# Mutations in an antibody Fv against a Micrococcales alcohol dehydrogenase

Target, alcohol dehydrogenase from Micrococcales: MRRCSRTACAAEAVATLTYDYADSMAVLGPLAFTREPHSYDLCARHAERTSAPRGWQIIRHVTLGEVGFTA

Starting Fv, with heavy chain (HC) and light chain (LC) each numbered sequentially: VH: EVQLVQSGAEVKKPGSSVKVSCKASGGTFSKSIISWVRQAPGQGLEWMGVIILEFGTINYAQKFQGRVTITADESTSTAYMELSSLRSEDTAVYYCARGGDNLDDYSGFLYWGQGTLVTVSS VL: NFMLTQPHSVSESPGKTVTISCTRSSGDIGIQFVQWYQQRPGSAPTTVIYDDDYRHSGVPDRFSGSIDSSSNSASLTISGLKTEDEADYYCQSYDISTYELVFGGGTKLTVL

Predicted complex (target, then binder):
């Protein structure tokens, strides 16, 4: 079982946050099958509250019922 | 374990600048997210700005825009905050603070430096 | 943007329970996580609660955090009060519209 990356969180991960430096985008999508260097697995609660720093966009491609933005 | 050790106290004259250092150990410095927070005597905590090293992103609180400069030196694992055009109301303890071990941890702090007293007096 | 409002001071006797409130002035308290910091006199702040209700390493389980959507507030609850809990307590959240961290005004806890 893949766990949420947030410190001390024991919840099951349901999404992957990936940083795209080329386009200054933080992409929150379905749980990725392959681990990548700049990706972080998140539970629904942490995925829902993810934000982006100034100069970056957060793009949400997750439709899990608990987590969702229009792309 | 992450530890943040700051430079010593400073006494400055109005109109001058101060540069406070924050040396980090533990964790991976290149993935660090380091903020600066100050506290005037008898007052609360005030966020000044953040550097997100992996993204090369720096964001300043609007109140300090134009007077504060946050930098870092990866070779020494040290972040810096410089405040210019000092006034007596800039007398405060200045803290560096860092989020957890995750790259996306820029909205809060788990680790705090010991603080650096900057006194601005004529 | 928003403000976080805390009572200026609270006091309670050793062994009792105290709750410190942190009320968000606009927007939903649940939209971003709330942290709680403790600052003993003469010391740097330390983190006691992060992400609403997670205790930082080494923090006793008598410290707890919670969110109340109906009052649009976060709370820090300290049970079994000890004299060593006497400190200033700050809540903090993130303003996604300005990209700034926002602190509450602080609450001085006195243990009588």
């Amino acid at each position: 079982m893949r766990r949420c990356s947030r410190t001390a969180c024991a919840a099951e991960a349901v999404a992957t946050l990936t940083y795209d430096y080329a386009d200054s985008m933080a992409v929150l999508g379905p749980l990725a099958f392959t681990r990548e260097p700049h990706s972080y697995d998140l539970c629904a609660r942490h995925a829902e509250r993810t934000s982006a720093p100034r100069g970056w966009q957060i793009i949400r491609h997750v439709t899990l019922g608990e987590v969702g933005f229009t792309a | 374990e992450v530890q943040l050790v700051q430079s010593g106290a400073e006494v400055k004259k109005p109109g001058s600048s101060v540069k406070v250092s924050c040396k980090a150990s533990g964790g991976t410095f290149s993935k660090s997210i380091i903020s600066w927070v100050r506290q005037a005597p008898g007052q609360g905590l005030e966020w000044m700005g953040v550097i997100i090293l992996e993204f090369g992103t720096i964001n300043y609180a609007q109140k300090f825009q134009g007077r504060v400069t946050i930098t870092a030196d990866e070779s020494t694992s040290t972040a810096y905050m410089e405040l210019s055009s000092l006034r007596s109301e800039d007398t405060a303890v200045y803290y560096c603070a860092r989020g957890g071990d995750n790259l996306d941890d820029y909205s809060g702090f788990l680790y705090w430096g010991q603080g650096t007293l900057v006194t601005v007096s004529s | 943007n928003f403000m976080l409002t805390q009572p200026h001071s609270v006091s309670e006797s050793p062994g009792k329970t105290v709750t410190i409130s942190c009320t968000r002035s606009s927007g939903d308290i649940g939209i971003q996580f709330v942290q709680w910091y403790q600052q003993r006199p003469g010391s740097a702040p330390t983190t006691v609660i992060y992400d609403d209700d997670y205790r930082h390493s080494g923090v006793p389980d008598r410290f707890s955090g919670s969110i109340d959507s109906s009052s649009n507030s976060a709370s820090l609850t300290i049970s079994g009060l000890k004299t060593e809990d006497e400190a200033d307590y700050y809540c903090q959240s993130y303003d996604i519209s300005t990209y700034e961290l926002v602190f509450g005004g602080g609450t001085k806890l006195t243990v009588l």

All structures, and all gains or losses in binding, were computed rather than measured.

## Step 1: LC glutamine 32 to tyrosine and aspartate 53 to tyrosine

With LC Tyr32 and Tyr53, the design came out behind the starting reference in the prediction. LC Gln32 had only grazed target Arg49 and Ser51, whereas LC Asp53 had formed a salt bridge with target Arg45. Losing that charge pair was a plausible cause, but the variant could not be modelled reliably, and neither mutation was tested alone.

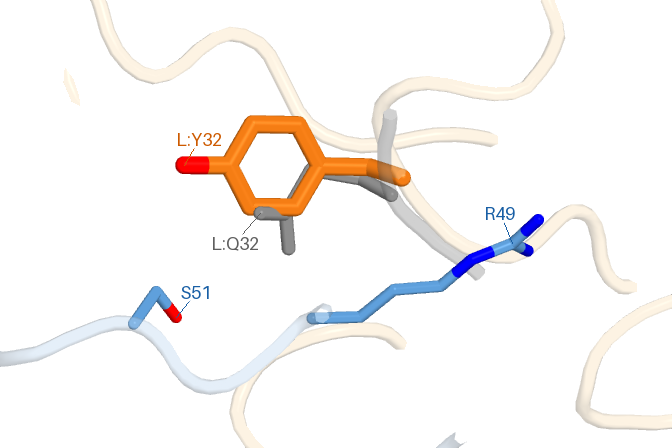
LC glutamine 32 (gray) to tyrosine (orange), with target Arg49 and Ser51 in blue. Here and below, any dashes link polar atoms that lie close in one sampled model; the text goes by what most predictions agree on, which may be fewer bonds.

## Step 2: HC leucine 103 to proline

Predicted affinity rose when proline replaced HC Leu103. Both residues lay against target Tyr19 and Tyr40, but hydrogen bonds appeared elsewhere: HC Glu54 to target Tyr40, HC Asn102 to target Ser5, and LC Tyr54 to target Arg45. Proline sits well against aromatic rings and restricts the backbone, so it may have held CDR-H3 in a favorable shape. This variant became the reference.

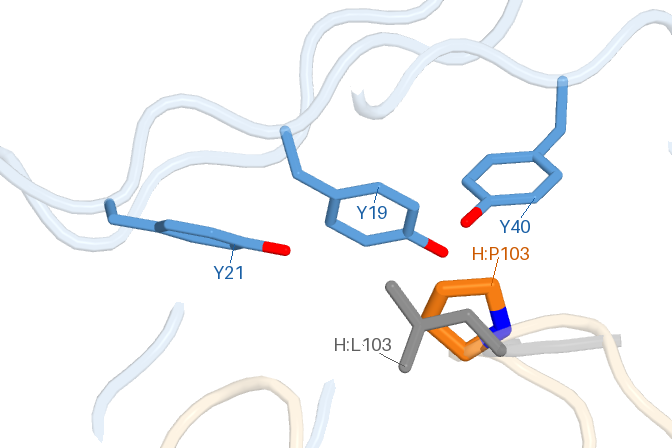
HC leucine 103 to proline, with target Tyr19, Tyr21 and Tyr40.

## Step 3: LC isoleucine 31 to glutamine and aspartate 51 to leucine

The variant bearing LC Gln31 and Leu51 came out far behind in the prediction. LC Ile31 had scarcely reached target Arg49. LC Asp51, in CDR-L2, had made a salt bridge with target Arg6, a hydrogen bond to His46 and a backbone hydrogen bond to Arg45. No dependable structure emerged, but leucine cannot supply a carboxylate's polar interactions, which made it the likelier cause.

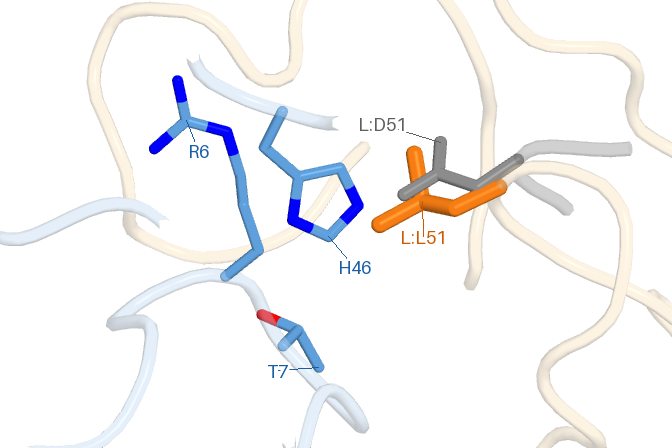
LC aspartate 51 to leucine, with target Arg6, Thr7 and His46.

## Step 4: HC asparagine 102 to leucine

Leucine at HC position 102 left predicted affinity about the same, and the reference stood. This CDR-H3 residue gave up its hydrogen bond to target Ser5 and packed against Ser5, Arg6 and Tyr40, while HC Asp105 lost its packing against target Arg6. The new nonpolar contact may have roughly repaid those losses.

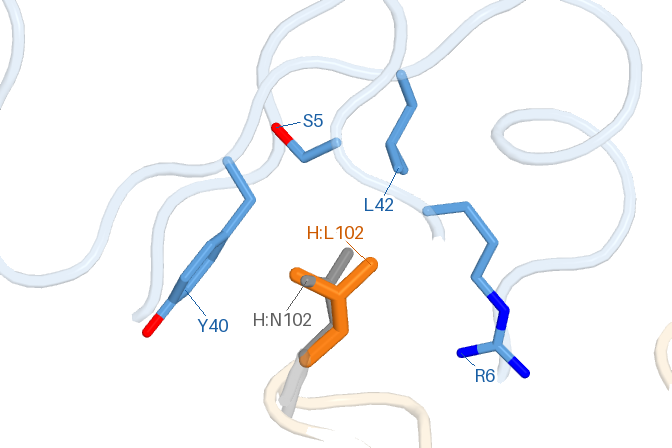
HC asparagine 102 to leucine, with target Ser5, Arg6, Tyr40 and Leu42.

## Step 5: LC phenylalanine 33 to tyrosine and isoleucine 96 to leucine

The pairing of LC Tyr33 and Leu96 came out level in the prediction and was not kept. In CDR-L1, Phe33 had rested against target Arg45, His46 and Arg49, and tyrosine retained the His46 and Arg49 contacts. LC residue 96 only brushed target Ser51 in either form. Both mutations preserved the character of the side chain, which probably explained the tolerance.

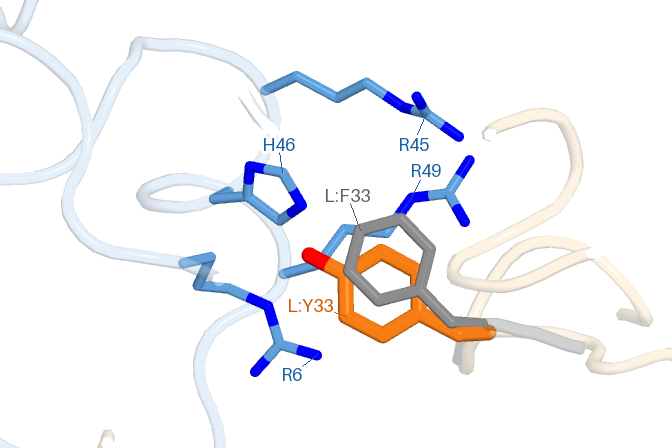
LC phenylalanine 33 to tyrosine, with target Arg6, Arg45, His46 and Arg49.

## Step 6: HC tyrosine 106 to phenylalanine and LC glutamine 32 to aspartate

Together, HC Phe106 and LC Asp32 came out ahead in the prediction, and both entered the reference. HC Tyr106 had hydrogen-bonded to target Ser51 and Ala52. Phenylalanine lost those bonds but lay along Ser51, Ala52 and Pro53, and HC Glu54 gained a backbone hydrogen bond to target Tyr21. LC residue 32 stayed at the fringe of target Arg49 and Ser51. A better-seated ring or an added negative charge near the arginine could have helped, and this step did not separate them.

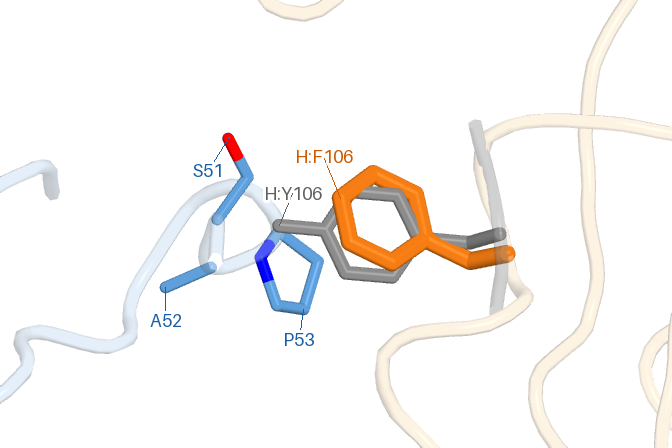
HC tyrosine 106 to phenylalanine, with target Ser51, Ala52 and Pro53.

## Step 7: HC proline 103 to valine and LC aspartate 51 to threonine

Predicted affinity fell steeply with HC Val103 and LC Thr51. The variant lacked both the proline that had met target Tyr19 and Tyr40 and the carboxylate that had paired with target Arg6. Threonine can form hydrogen bonds but carries no charge. Either loss could have mattered, and the modelled complex was too uncertain to reveal the new contacts.

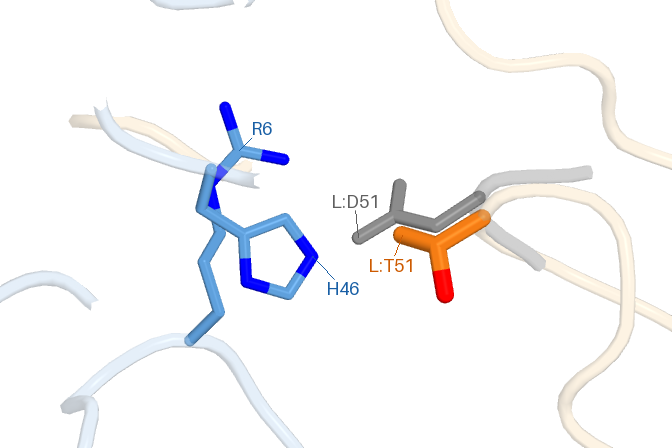
LC aspartate 51 to threonine, with target Arg6 and His46.

## Step 8: LC aspartate 51 to tryptophan

On its own, LC Trp51 put the design far behind in the prediction. The indole packed against target Arg6, Thr7 and His46, and the backbone bond to Arg45 survived, but the Arg6 salt bridge and His46 hydrogen bond vanished. HC Glu54 also lost its bonds to target Tyr21 and His38. New hydrogen bonds from LC Asp32 to target Ser51 and LC Tyr50 to target Thr7 did not compensate. Read with steps 3 and 7, this suggested that the site needed a small, acidic side chain.

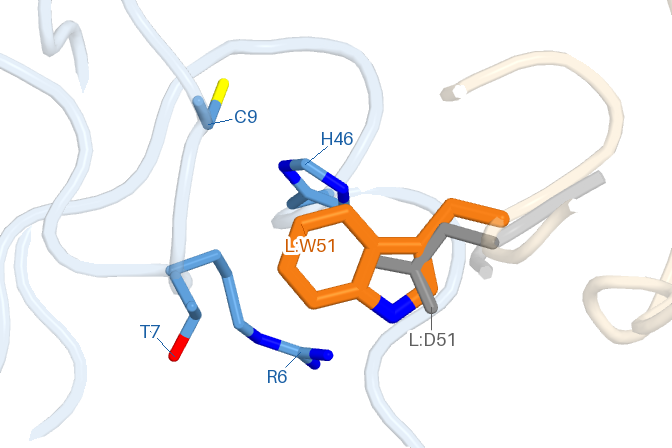
LC aspartate 51 to tryptophan, with target Arg6, Thr7, Cys9 and His46.

## Step 9: HC glutamate 54 to glutamine

Exchanging HC Glu54 for glutamine made little difference to predicted affinity, so glutamate stayed. In CDR-H2, it had hydrogen-bonded to target His38 and Tyr40, with a backbone bond to Tyr21. The amide bonded to Tyr21 and Tyr40 and also leaned on Tyr21. Negative charge therefore seemed dispensable here, at least when hydrogen bonding remained possible.

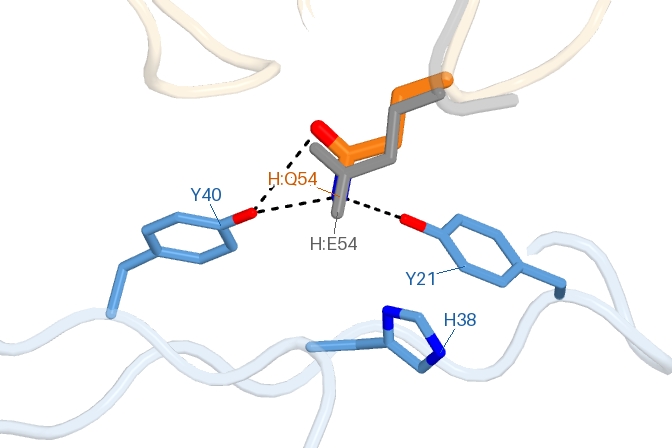
HC glutamate 54 to glutamine, with target Tyr21, His38 and Tyr40.

## Step 10: LC tyrosine 94 to isoleucine and tyrosine 99 to phenylalanine

The design with LC Ile94 and Phe99 in CDR-L3 came out behind in the prediction. LC Tyr94 had touched target Ser51 and hydrogen-bonded to the Ala52 backbone, whereas isoleucine made no lasting contact. LC Phe99 kept its predecessor's contact with target Pro53 but not with Arg54, which HC Asn59 also released. A looser hold on this target loop probably contributed, though neither mutation could be singled out.

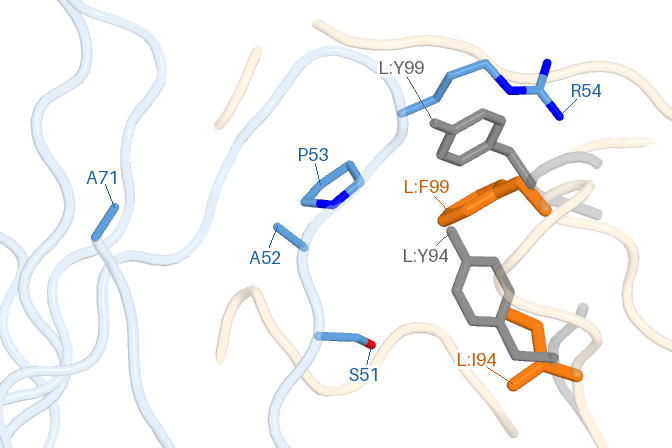
LC tyrosine 94 to isoleucine and tyrosine 99 to phenylalanine, with target Ser51, Ala52, Pro53 and Arg54.

## Step 11: HC phenylalanine 55 to leucine

With leucine at HC position 55, predicted affinity rose, giving a new reference. Like phenylalanine, it nestled among target Tyr19, Tyr21 and Trp56. Elsewhere, HC Asp104 gained contact with target Leu17, and HC Lys31 lost a hydrogen bond to target Tyr40. The smaller side chain may have fitted the aromatic cluster more easily, but the contacts offered no clear explanation.

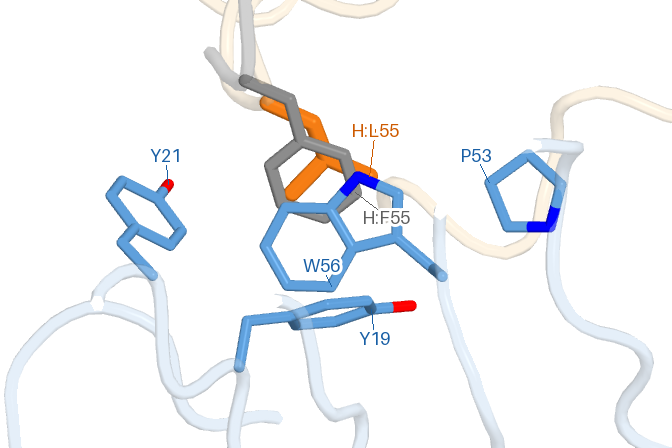
HC phenylalanine 55 to leucine, with target Tyr19, Tyr21, Pro53 and Trp56.

## Step 12: LC phenylalanine 33 to tryptophan and aspartate 52 to glutamate

Predicted affinity held steady with LC Trp33 and Glu52, and neither was adopted. The larger ring still covered target Arg45, His46 and Arg49, and the longer acid still formed salt bridges with those arginines, although LC Tyr99 slipped off target Pro53. These positions appeared to accept extra size when their chemistry was conserved.

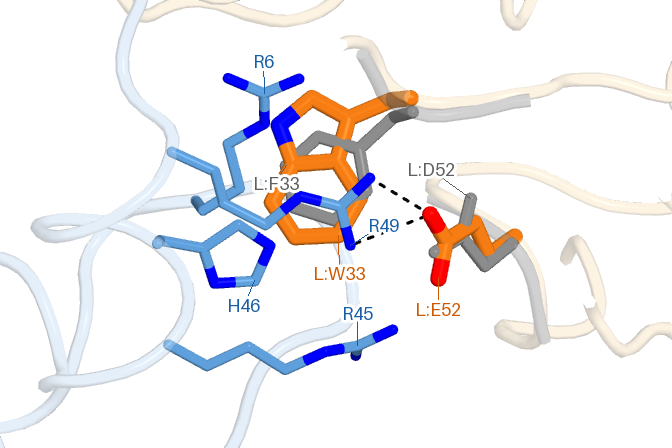
LC phenylalanine 33 to tryptophan and aspartate 52 to glutamate, with target Arg6, Arg45, His46 and Arg49.

## Step 13: LC aspartate 32 to glutamine

Returning LC Asp32 to glutamine left the design about even in the prediction, and the reference kept aspartate. Both residues merely skimmed target Arg49 and Ser51. LC Thr98 gained a backbone hydrogen bond to target Arg54, while HC Glu54 lost its bond to target His38. This pointed to HC Phe106 as the main source of the gain in step 6, although HC Leu55 had since been added.

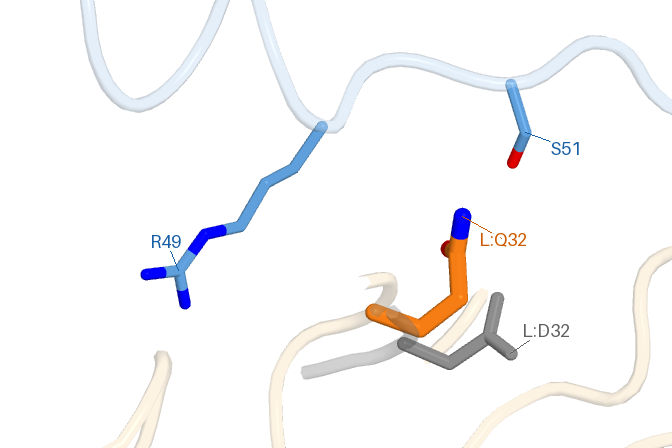
LC aspartate 32 to glutamine, with target Arg49 and Ser51.

## Step 14: HC aspartate 104 to glutamine and LC phenylalanine 33 to tyrosine

When HC Gln104 was combined with LC Tyr33, predicted affinity fell. Glutamine kept a backbone hydrogen bond to target Arg6 and touched Leu17 and Leu42, but lost aspartate's salt bridge to Arg6 and backbone bond to Tyr19. LC Tyr33 contacted target Arg6 in place of Arg45. Because that tyrosine had been tolerated in step 5, the missing CDR-H3 charge was the more probable cause.

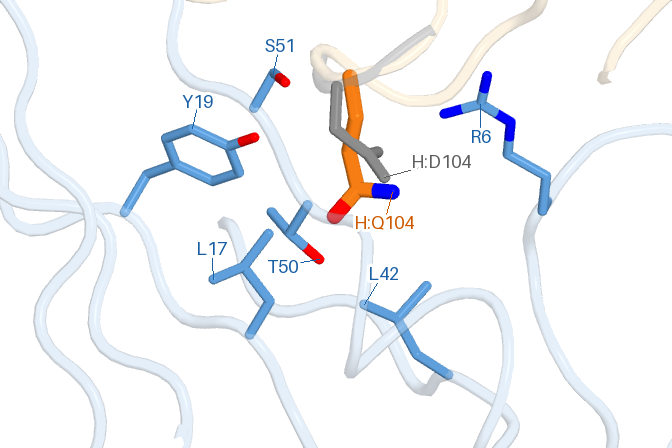
HC aspartate 104 to glutamine, with target Arg6, Leu17, Tyr19 and Leu42.

## Step 15: HC threonine 57 to alanine

Alanine at HC position 57 came out neither ahead nor behind in the prediction, so threonine remained. The hydrogen bond to target Trp56 gave way to a glancing contact, and HC Glu54 lost its bond to target His38. Neither interaction seemed to contribute much.

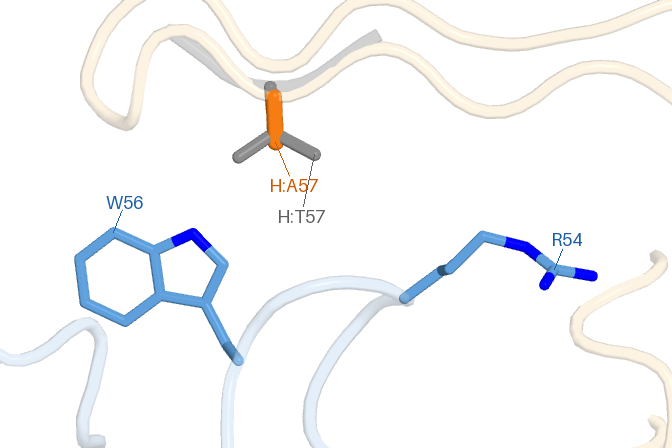
HC threonine 57 to alanine, with target Arg54 and Trp56.

## Step 16: HC proline 103 to tryptophan

Tryptophan in place of HC Pro103 came out behind in the prediction. It kept contact with target Tyr19 and Tyr40 and also reached Leu17, Ala26, Ala52, Pro53 and Ile58. However, neighboring HC Asp104 lost its packing against target Leu17 and its backbone bond to Tyr19. The added bulk, or the loss of proline's rigidity, may have disturbed CDR-H3 enough to outweigh the wider contact.

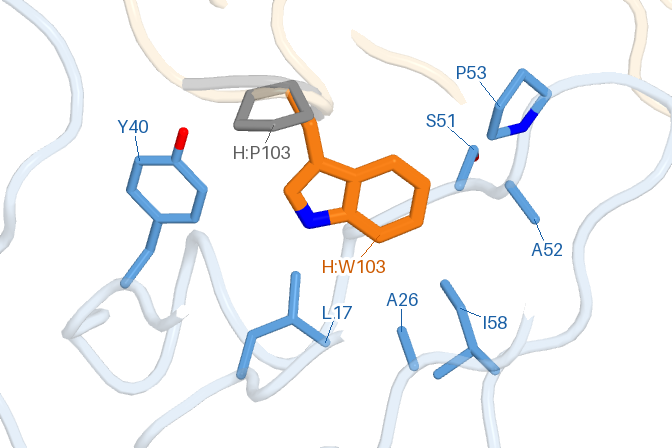
HC proline 103 to tryptophan, with target Leu17, Ala26, Tyr40, Ala52, Pro53 and Ile58.

## The final design

The best of the series was the reference from step 11, which came out far ahead of the start in the prediction. It carried HC leucine 103 to proline, HC tyrosine 106 to phenylalanine, HC phenylalanine 55 to leucine and LC glutamine 32 to aspartate.

Final sequence: VH: EVQLVQSGAEVKKPGSSVKVSCKASGGTFSKSIISWVRQAPGQGLEWMGVIILELGTINYAQKFQGRVTITADESTSTAYMELSSLRSEDTAVYYCARGGDNPDDFSGFLYWGQGTLVTVSS VL: NFMLTQPHSVSESPGKTVTISCTRSSGDIGIDFVQWYQQRPGSAPTTVIYDDDYRHSGVPDRFSGSIDSSSNSASLTISGLKTEDEADYYCQSYDISTYELVFGGGTKLTVL

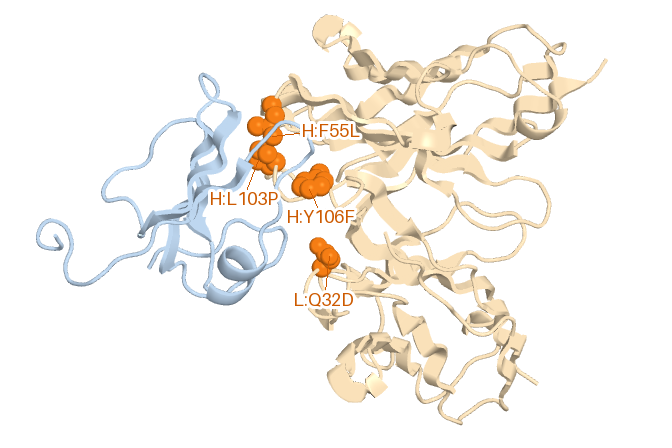
The final complex, with the target in pale blue, the binder in pale orange and side chains that differ from the start as orange spheres.

## What the predictions favored

The predictions favored acids facing the target's arginines. The evidence was strongest for LC Asp51, followed by HC Asp104, both paired with target Arg6 alongside HC Asp105. Around target Arg45 and Arg49, the better designs had acids at LC positions 52 and 53 and an aromatic ring at LC position 33.

The target's aromatic patch of Tyr19, Tyr21, Tyr40 and Trp56 was best served by compact nonpolar residues, HC Pro103 and Leu55. The target loop from Ser51 to Arg54 suited aromatic rings: HC Phe106, which needed no hydroxyl, and LC Tyr94 and Tyr99. HC positions 54, 57 and 102 and LC positions 32 and 96 allowed some latitude.

The changes to avoid, on these predictions, were removing the acids that met the arginines, placing a bulky residue at HC position 103, and replacing LC Tyr94 and Tyr99 together. Touching more of the target did not by itself raise predicted affinity.